The binder covers a surface of 7-carboxy-7-deazaguanine synthase, from a Gammaproteobacteria bacterium, that is made mostly of loops, with helices and a strand alongside. Charged and polar side chains lie here among hydrophobic ones and exposed backbone. The binder is a nanobody of 118 residues, numbered sequentially along its chain rather than by an antibody scheme. All structures and changes in binding described here are computed, not measured.

Target sequence: MNISELFHSIQGEGHLTGKPMFFIRTQGCSVKCPIREVCDQPESLGFKGGTRYTPAELAALALAAVGPRGWVSITGGEPLEQSDFDELVIACRQADLFINVQTSGLKRVNAPWDWCTVSPKAPVAQLQLLFAQELKVVFTGQSLAVLTDYYQQFSASNYYLQPCWRDGGCNTQETLDKVYELNRLGMQWEFSAQWHKYLGVR

Starting nanobody: QVQLQESGGGLVQPGGSLRLSCIASGRTDSIYFMGWFRQVPGKERTFVSGIRWFDGETYYVNSVKGRFTISRDRAKNTVYLQMNSLKPEDTAVYYCAAELLGEQGFYWGQGTQVTVSS

Modelled complex:
């Protein structure tokens, strides 16, 4: 796999917030999205970078960092674009690790992960994944209709709206106002912060 | 290859119940996921509910949560959809779907009609 970075930290976003994890950030993303220029990890978007690791090497590093029954988070660019992604999932399971995957949902891979977080970059009709444990939408001003379509057509146990960081700040209040608007209509959206940015960890 | 056979569709009044069944045959040892989609004439097929085969985790679209229950019988390679509190908007052709581990794409049944009408 082509890897942008490896690090041990706390999950700062979504339902798994506070869990210690070994993060495997893959290199390369072919997803065209409206927030690409404000992506938190712009260095992971290109296909020309990173360091090559085998799935076995990555599983061994993760096990050394978090121990058996610890969490690994596979994220990136787009981790589902890596040809050996399913081999990494298998290697981590053989090491007795729990597996979190963070993806755009525009690729589909049938792998036995424990927790999938989909952060959609396209309308719900274009997603290849139809369900996940968590849908986490970065709020860039999407319409009520777009957000309602995600809620009604994508099956998740948890639906999050997360502020977008841009030059000059973060749209926290606008995002919170949108969560209240959606929930007044009978939906169950939650607010997700990027807690690692406030805590000063990676 | 997997073959899927649905049964249990029919006509029911609003508030009524139906139970759909789908039996898989062929490469059933490689099943990753089984579930149900539905299609209204003139519209695309949409996801309703599904179950991951290896751990039994269930998924529902919000329009059916609390009314529909998916379950499986691994010994019979069968998935069930118990549909309660049926509404006219649930009227559709219901398709059983399966995915195999390491493959892309769904295998489909022939469909079973569900009609909710007075």
């Amino acid at each position: 796999m082509n890897i942008s970075e490896l690090f041990h930290s706390i999950q700062g976003e979504g339902h798994l917030t506070g869990k210690p994890m070994f993060f495997i950030r893959t290199q390369g993303c072919s997803v065209k999205c409206p927030i690409r220029e404000v992506c938190d990890q712009p260095e992971s978007l290109g296909f020309k970078g990173g360091t090559r690791y085998t799935p076995a090497e990555l599983a061994a590093l993760a096990l050394a960092a978090v121990g058996p029954r610890g969490w690994v988070s596979i994220t990136g660019g787009e981790p589902l674009e890596q040809s050996d992604f399913d081999e990494l999932v298998i290697a981590c399971r053989q090491a007795d690790l729990f597996i979190n995957v963070q993806t755009s949902g525009l690729k589909r891979v049938n792998a036995p992960w424990d927790w999938c977080t989909v952060s959609p970059k396209a309308p719900v009709a274009q997603l290849q994944l139809l369900f996940a444990q968590e849908l986490k939408v970065v709020f860039t001003g999407q319409s009520l209709a777009v957000l309602t379509d995600y809620y009604q057509q994508f099956s998740a146990s948890n639906y999050y709206l997360q502020p977008c960081w841009r030059d000059g700040g973060c749209n926290t209040q606008e995002t919170l106002d949108k969560v209240y608007e959606l929930n007044r209509l009978g939906m169950q959206w939650e607010f997700s912060a990027q807690w690692h940015k406030y805590l000063g960890v990676r | 290859q997997v073959q899927l056979q649905e049964s249990g569709g029919g006509l029911v009044q609003p508030g009524g119940s139906l139970r759909l069944s789908c039996i898989a045959s062929g490469r059933t040892d490689s099943i990753y996921f089984m579930g149900w989609f539905r299609q209204v004439p003139g519209k695309e097929r949409t996801f309703v509910s599904g179950i991951r085969w290896f751990d039994g985790e269930t998924y529902y679209v919000n329009s059916v949560k609390g009314r529909f229950t998916i379950s499986r019988d691994r010994a019979k390679n069968t998935v069930y959809l118990q549909m309660n509190s049926l509404k006219p908007e649930d009227t559709a052709v219901y398709y059983c779907a399966a995915e195999l581990l390491g493959e892309q794409g769904f295998y489909w049944g022939q469909g079973t009609q569900v009609t909710v009408s007075s």

In the starting model, CDR3 lies along the target's loop at R108 to N110, while CDR1 and CDR2 meet A111 to W113, F131 and Q133. The framework also takes part, reaching L130, F131 and the stretch from Y151 to Y159. Each variant is built on the current lead, the best design so far, which at first is this starting nanobody.

## Variant 1: L101V

Binder L101, in CDR3, only grazes target N110. Upon L101V, the complex is predicted to form as readily as before, and the current lead stays. Valine makes no lasting contact with the target. The leucine probably contributes little, so shortening it costs little.

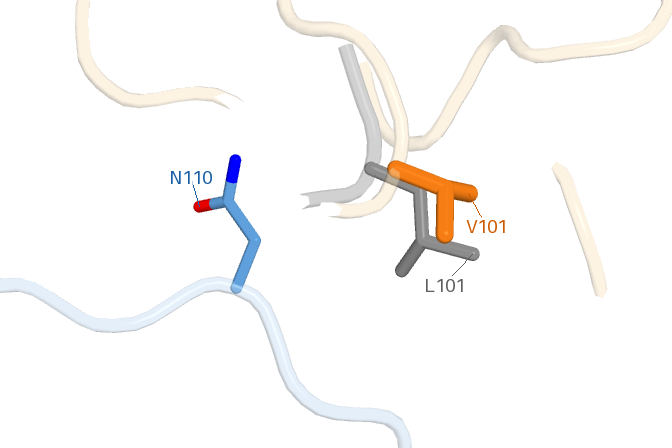
L101V near target N110, with the old side chain in gray, the new one in orange and target residues in blue. These views use one predicted model apiece and draw its polar contacts as dashes; a bond that most other predictions lack is treated as absent in the text.

## Variant 2: F33M

Binder F33, in CDR1, packs against target F131. Assuming the binder acquires F33M, the complex is expected to be about as stable as before, so the lead is unchanged. Methionine also rests on F131, suggesting that a flexible nonpolar chain can stand in for the aromatic ring.

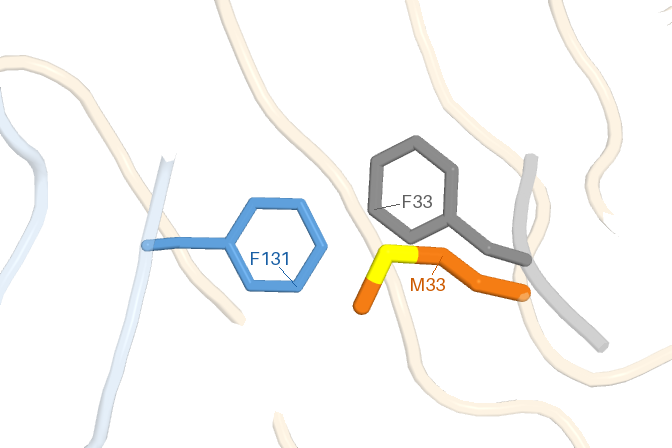
F33M beside target F131.

## Variant 3: E99L/L100V/Q104T

In CDR3, E99 forms a salt bridge with target R108, the backbone of L100 hydrogen-bonds to target N110, and Q104 hydrogen-bonds to the backbone of R108. The E99L/L100V/Q104T variant's predicted binding falls far below that of the current lead, and it is dropped. The model cannot place this binder reliably, so no new contacts can be described. Losing the charge partner of R108 is a plausible cause, but the three mutations cannot be separated.

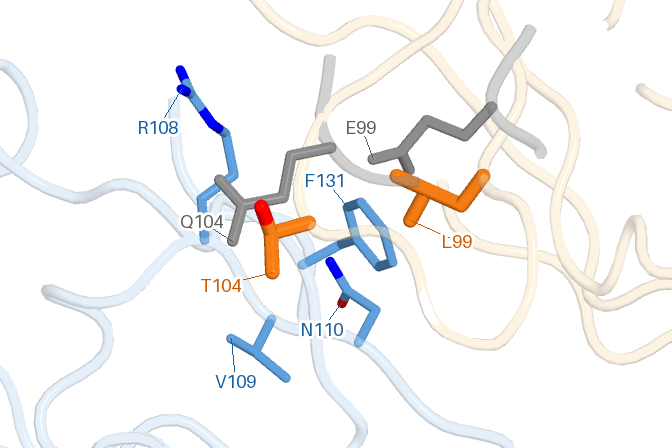
E99L and Q104T with target R108, V109, N110 and F131.

## Variant 4: F33Y

This mutation adds a hydroxyl to binder F33, the ring lying against target F131. In terms of predicted binding, F33Y makes the binder inferior to the current lead, and it is not kept. Tyrosine still packs on F131, and binder E99 gains packing on target N110, so the contacts do not explain the decline. Since methionine is tolerated, the site may dislike the polar hydroxyl or the room it takes.

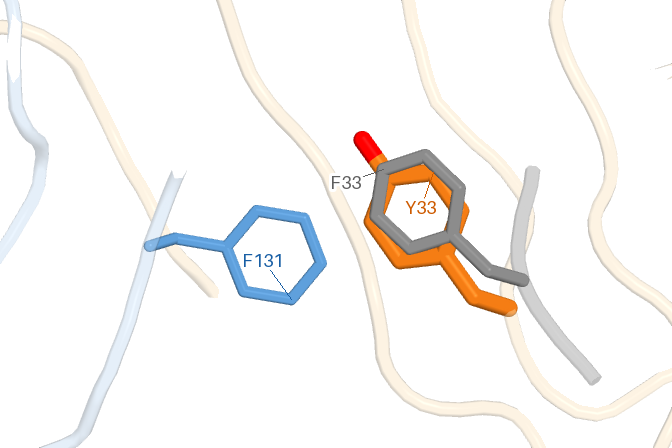
F33Y beside target F131.

## Variant 5: R52V

Binder R52, in CDR2, hydrogen-bonds to the backbone of target W113. Upon R52V, the modelled complex forms less readily, so arginine stays. Valine packs on target F131 instead, and binder E57 stops packing on target Q133. New contacts from binder E99 and G102 to target N110 do not compensate. A short hydrocarbon cannot donate a hydrogen bond, and losing the link to W113 is the likely cost.

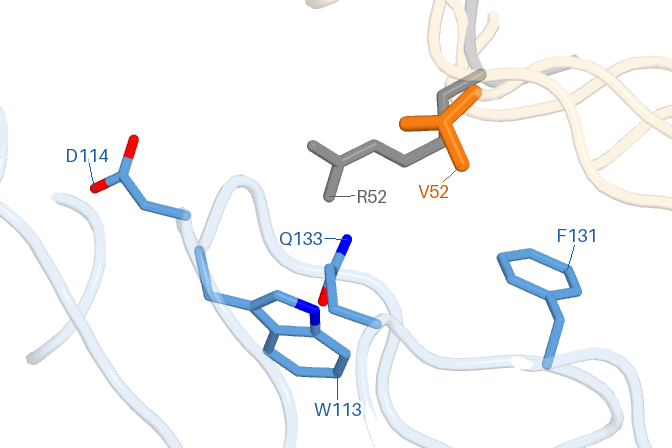
R52V with target W113, D114, F131 and Q133.

## Variant 6: Y32N/E99T/G105W

Binder Y32, in CDR1, packs on target N110 and A111 and hydrogen-bonds to the A111 backbone. In CDR3, E99 pairs with target R108, while G105 has no stable contact. With Y32N/E99T/G105W, the complex is expected to be less stable, and the variant is set aside.

N32 retains only the packing on N110, T99 just brushes N110, and W105 hardly reaches R108. Binder F106 loses target L130, although binder F54 and V61 gain target R93 and Q153, respectively. The missing salt bridge and the smaller residue at position 32 could each contribute.

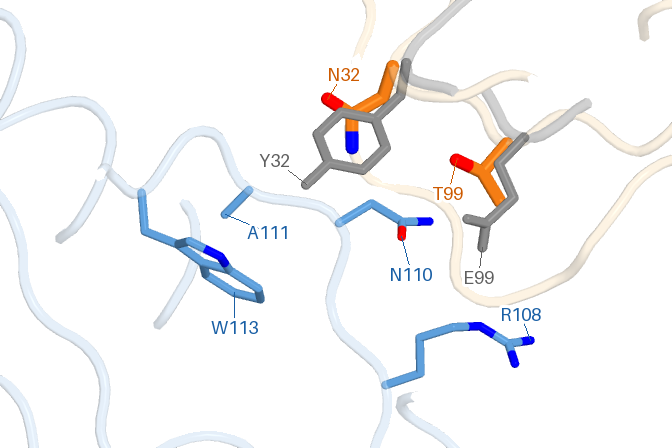
Y32N and E99T with target R108, N110, A111 and W113.

## Variant 7: E99A

Here binder E99, the salt-bridge partner of target R108, changes alone. The E99A variant's computed binding underperforms the current lead, which stays. Alanine makes only glancing contact with target N110, and the packing of binder E57 on Q133 and of F106 on L130 disappears too. This single mutation supports the inference that R108 needs an acidic partner, in keeping with the leucine and threonine variants.

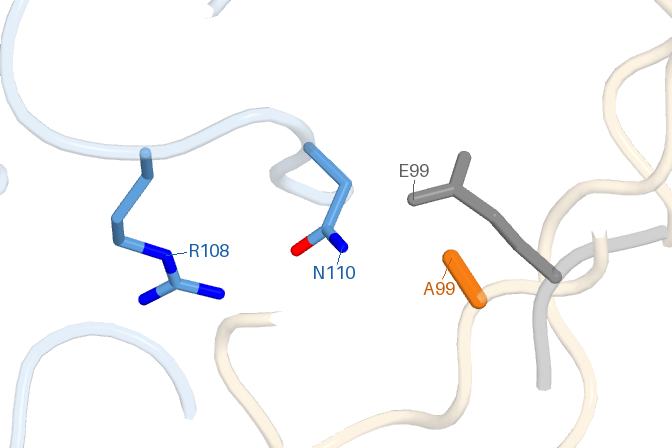
E99A with target R108 and N110.

## Variant 8: E57T

Binder E57, in CDR2, packs on target Q133 and hydrogen-bonds to it. As predicted, binding with E57T is on par with the current lead, so the mutation is not adopted. Threonine scarcely meets Q133, while the backbone of binder G102 gains a hydrogen bond to target N110. Either the glutamate's bond is worth little or the new one offsets its loss.

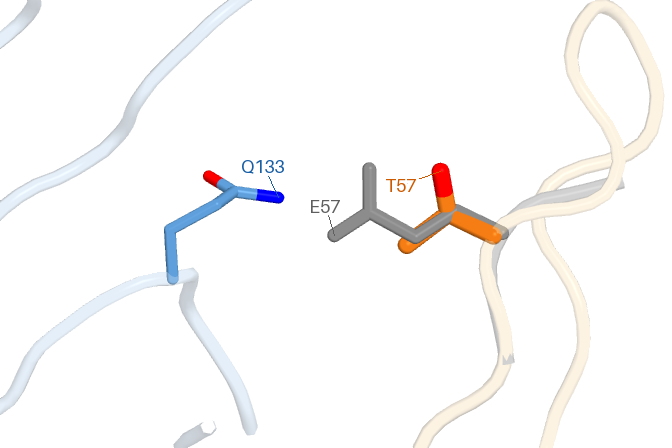
E57T beside target Q133.

## Variant 9: Y59I

Binder Y59, also in CDR2, packs on target F131 and hydrogen-bonds to Q133. Upon Y59I, the complex is predicted to form far less readily, and tyrosine is retained. Isoleucine still packs on F131 but offers nothing to Q133. Hydrophobic contact alone seems insufficient here: tyrosine supplies both a flat ring and a polar tip.

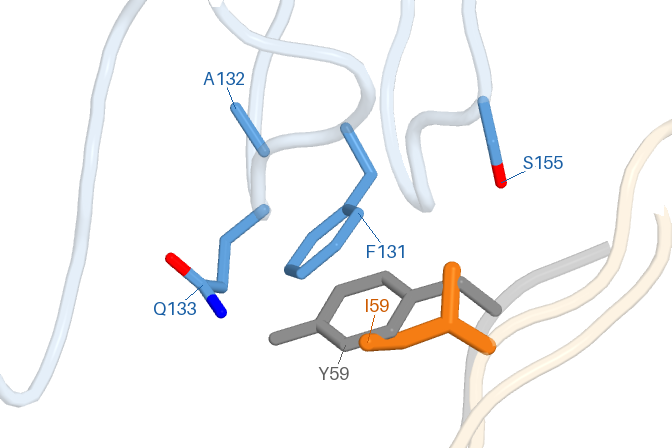
Y59I with target F131, A132, Q133 and S155.

## Variant 10: G105P

Binder G105, in CDR3, has no persistent contact with the target. Assuming the binder acquires G105P, the complex is predicted to be more stable, and this variant becomes the current lead.

Proline itself only skims target R108. However, binder E99 now packs on and hydrogen-bonds to target N110, and the G102 backbone bonds to N110 as well. Glycine allows many backbone conformations and proline few, so the mutation may hold CDR3 in a shape that suits the target loop.

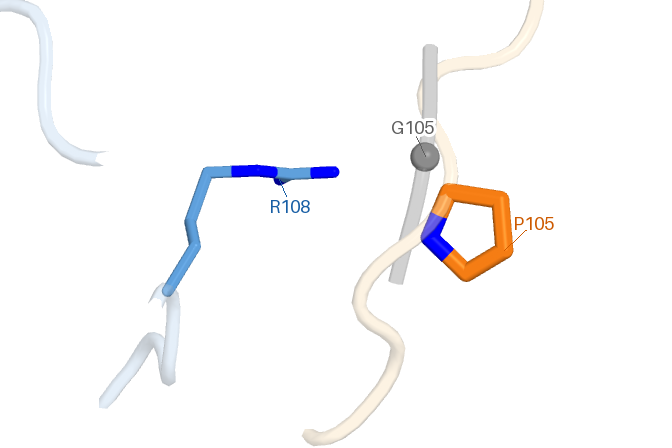
G105P near target R108.

## Variant 11: Y32F/E99D/E103D

In the current lead, Y32 packs on target N110 and A111 and bonds to the A111 backbone. E99 engages target R108 and N110, and the E103 backbone hydrogen-bonds to N110. The Y32F/E99D/E103D variant's predicted binding outperforms the lead, and all three mutations join G105P.

F32 gives up the hydrogen bond but extends its packing to target P112. D99 keeps both the salt bridge and the bond to N110. D103 trades its backbone bond for packing on target V109 and a salt bridge with target K107. Elsewhere, binder V61 gains target Q153, while Q104 loses contacts with R108 and E57 stops packing on Q133. Broader nonpolar packing with the charges preserved may explain the gain, but no single mutation can take the credit.

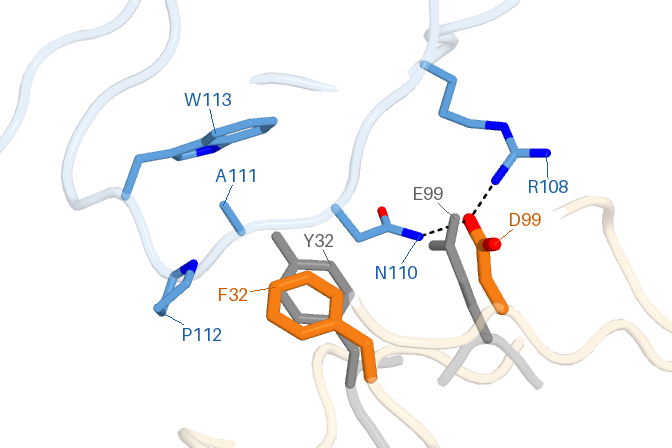
Y32F and E99D with target R108, N110, A111, P112 and W113.

## Variant 12: F106Y

Binder F106, in CDR3, packs against target R108. In terms of predicted binding, F106Y makes the binder superior to the current lead, and it is carried forward. Tyrosine packs on the same arginine with no new hydrogen bond, so the contacts leave the gain unexplained. A hydroxyl may simply be more comfortable beside a charged residue than beside target F131, where F33Y places one.

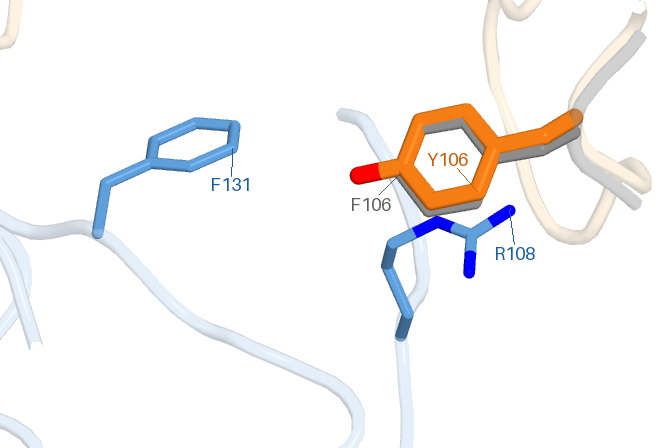
F106Y with target R108 and F131.

## Variant 13: Y59R

Binder Y59 now packs on target F131 and A132 and still hydrogen-bonds to Q133. Upon Y59R, the modelled complex forms far less readily, and the lead stands. Arginine packs on F131 and Q133, but its hydrogen bond goes to target S157. Like isoleucine, it lacks both the ring and the bond to Q133, so length and polarity apparently cannot replace tyrosine's geometry.

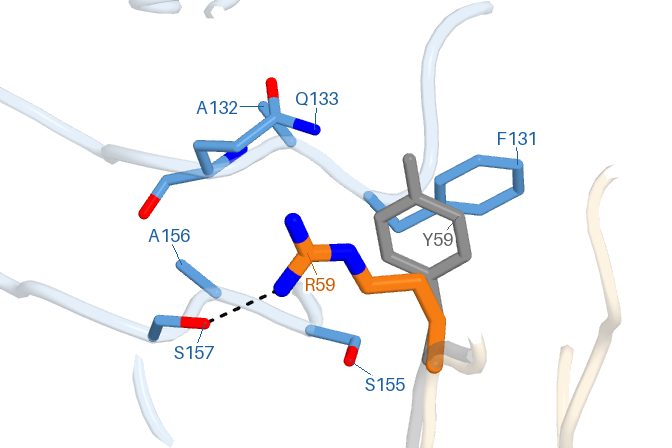
Y59R with target F131, A132, Q133 and S155 to S157.

## Variant 14: G102S

Binder G102, in CDR3, forms a backbone-to-backbone hydrogen bond with target N110. If the binder acquires G102S, the complex is expected to be less stable, so glycine stays. The serine backbone still bonds to N110, and binder D99 gains packing on R108, but F32 loses target P112 and D103 loses target V109. Even a small side chain may shift the loop enough to disturb neighboring contacts.

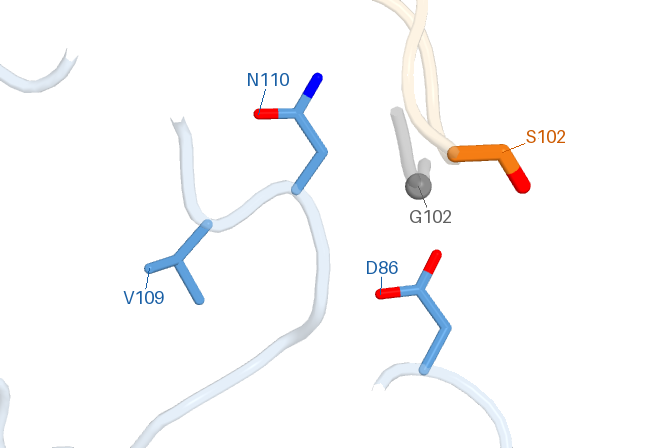
G102S with target D86, V109 and N110.

## Variant 15: R52K/G102N/P105A

Binder R52 and G102 hydrogen-bond to the backbones of target W113 and N110, respectively, and P105 lightly touches target R108. The R52K/G102N/P105A variant's computed binding underperforms the current lead, and none of the mutations is kept.

K52 preserves its bond and packs on W113, N102 preserves its bond and reaches target D86, and A105 remains marginal. As with G102S, the packing on target P112 and V109 is lost. That recurrence points toward position 102, though the lysine or the removal of proline may also matter.

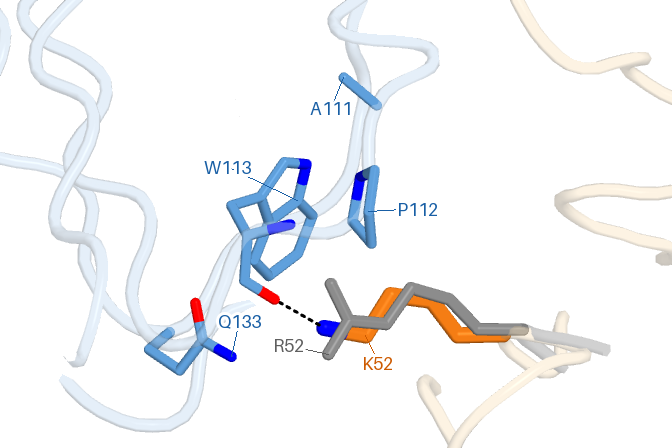
R52K with target A111, P112, W113 and Q133.

## Variant 16: F32L/E57Y/G102M

Binder F32 packs on target N110, A111 and P112, E57 hydrogen-bonds to Q133, and G102 bonds to the N110 backbone. In modelled binding, F32L/E57Y/G102M leaves the binder inferior to the current lead, which is retained.

L32 no longer reaches P112, and Y57 packs on Q133 and bonds to target S157. M102 packs on target D86 and I90 but loses the backbone bond, and binder D103 again leaves V109. Despite new contacts from binder R52 and F54, a poorer fit along the target loop is the likely cost, though it cannot be assigned to one mutation.

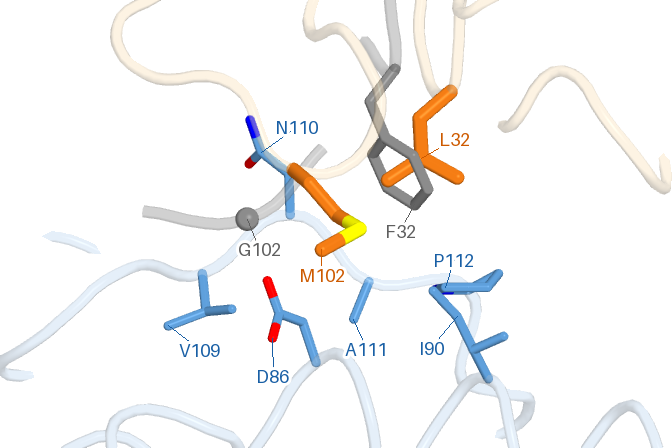
F32L and G102M with target D86, I90 and V109 to P112.

## The resulting design and its target

The best design overall is variant 12, which carries Y32F/E99D/E103D/G105P/F106Y. It is predicted to bind far better than the starting nanobody, and its interface is modelled with confidence.

Final nanobody: QVQLQESGGGLVQPGGSLRLSCIASGRTDSIFFMGWFRQVPGKERTFVSGIRWFDGETYYVNSVKGRFTISRDRAKNTVYLQMNSLKPEDTAVYYCAADLLGDQPYYWGQGTQVTVSS

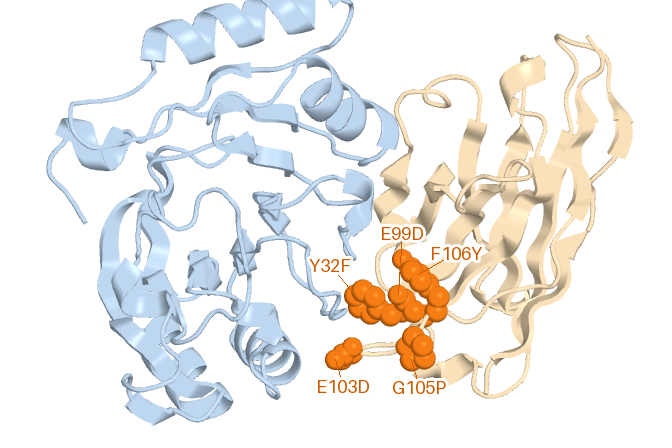
The final complex, with the target in pale blue, the binder in pale orange and side chains that differ from the start as orange spheres.

Along the target's R108 to W113 loop, the predictions favor an acid at binder position 99 to pair with R108, tyrosine at 106 to pack on it, and a long hydrogen-bond donor at 52 for the W113 backbone. They favor glycine at 102 and proline at 105, probably for the shape of CDR3. Phenylalanine at 32 and aspartates at 99 and 103 are supported only as a set.

Around target F131 and Q133, the predictions favor tyrosine at 59 above all, and a nonpolar phenylalanine or methionine at 33. Positions 57 and 101 tolerate threonine and valine, respectively. Framework residues F47, Y60, V61, N62 and K65 also meet the target, but their preferences are untested.

The changes to avoid, according to the predictions, are removing the charge at 99, replacing tyrosine at 59, adding a hydroxyl at 33, putting a short hydrocarbon at 52 and giving position 102 a side chain.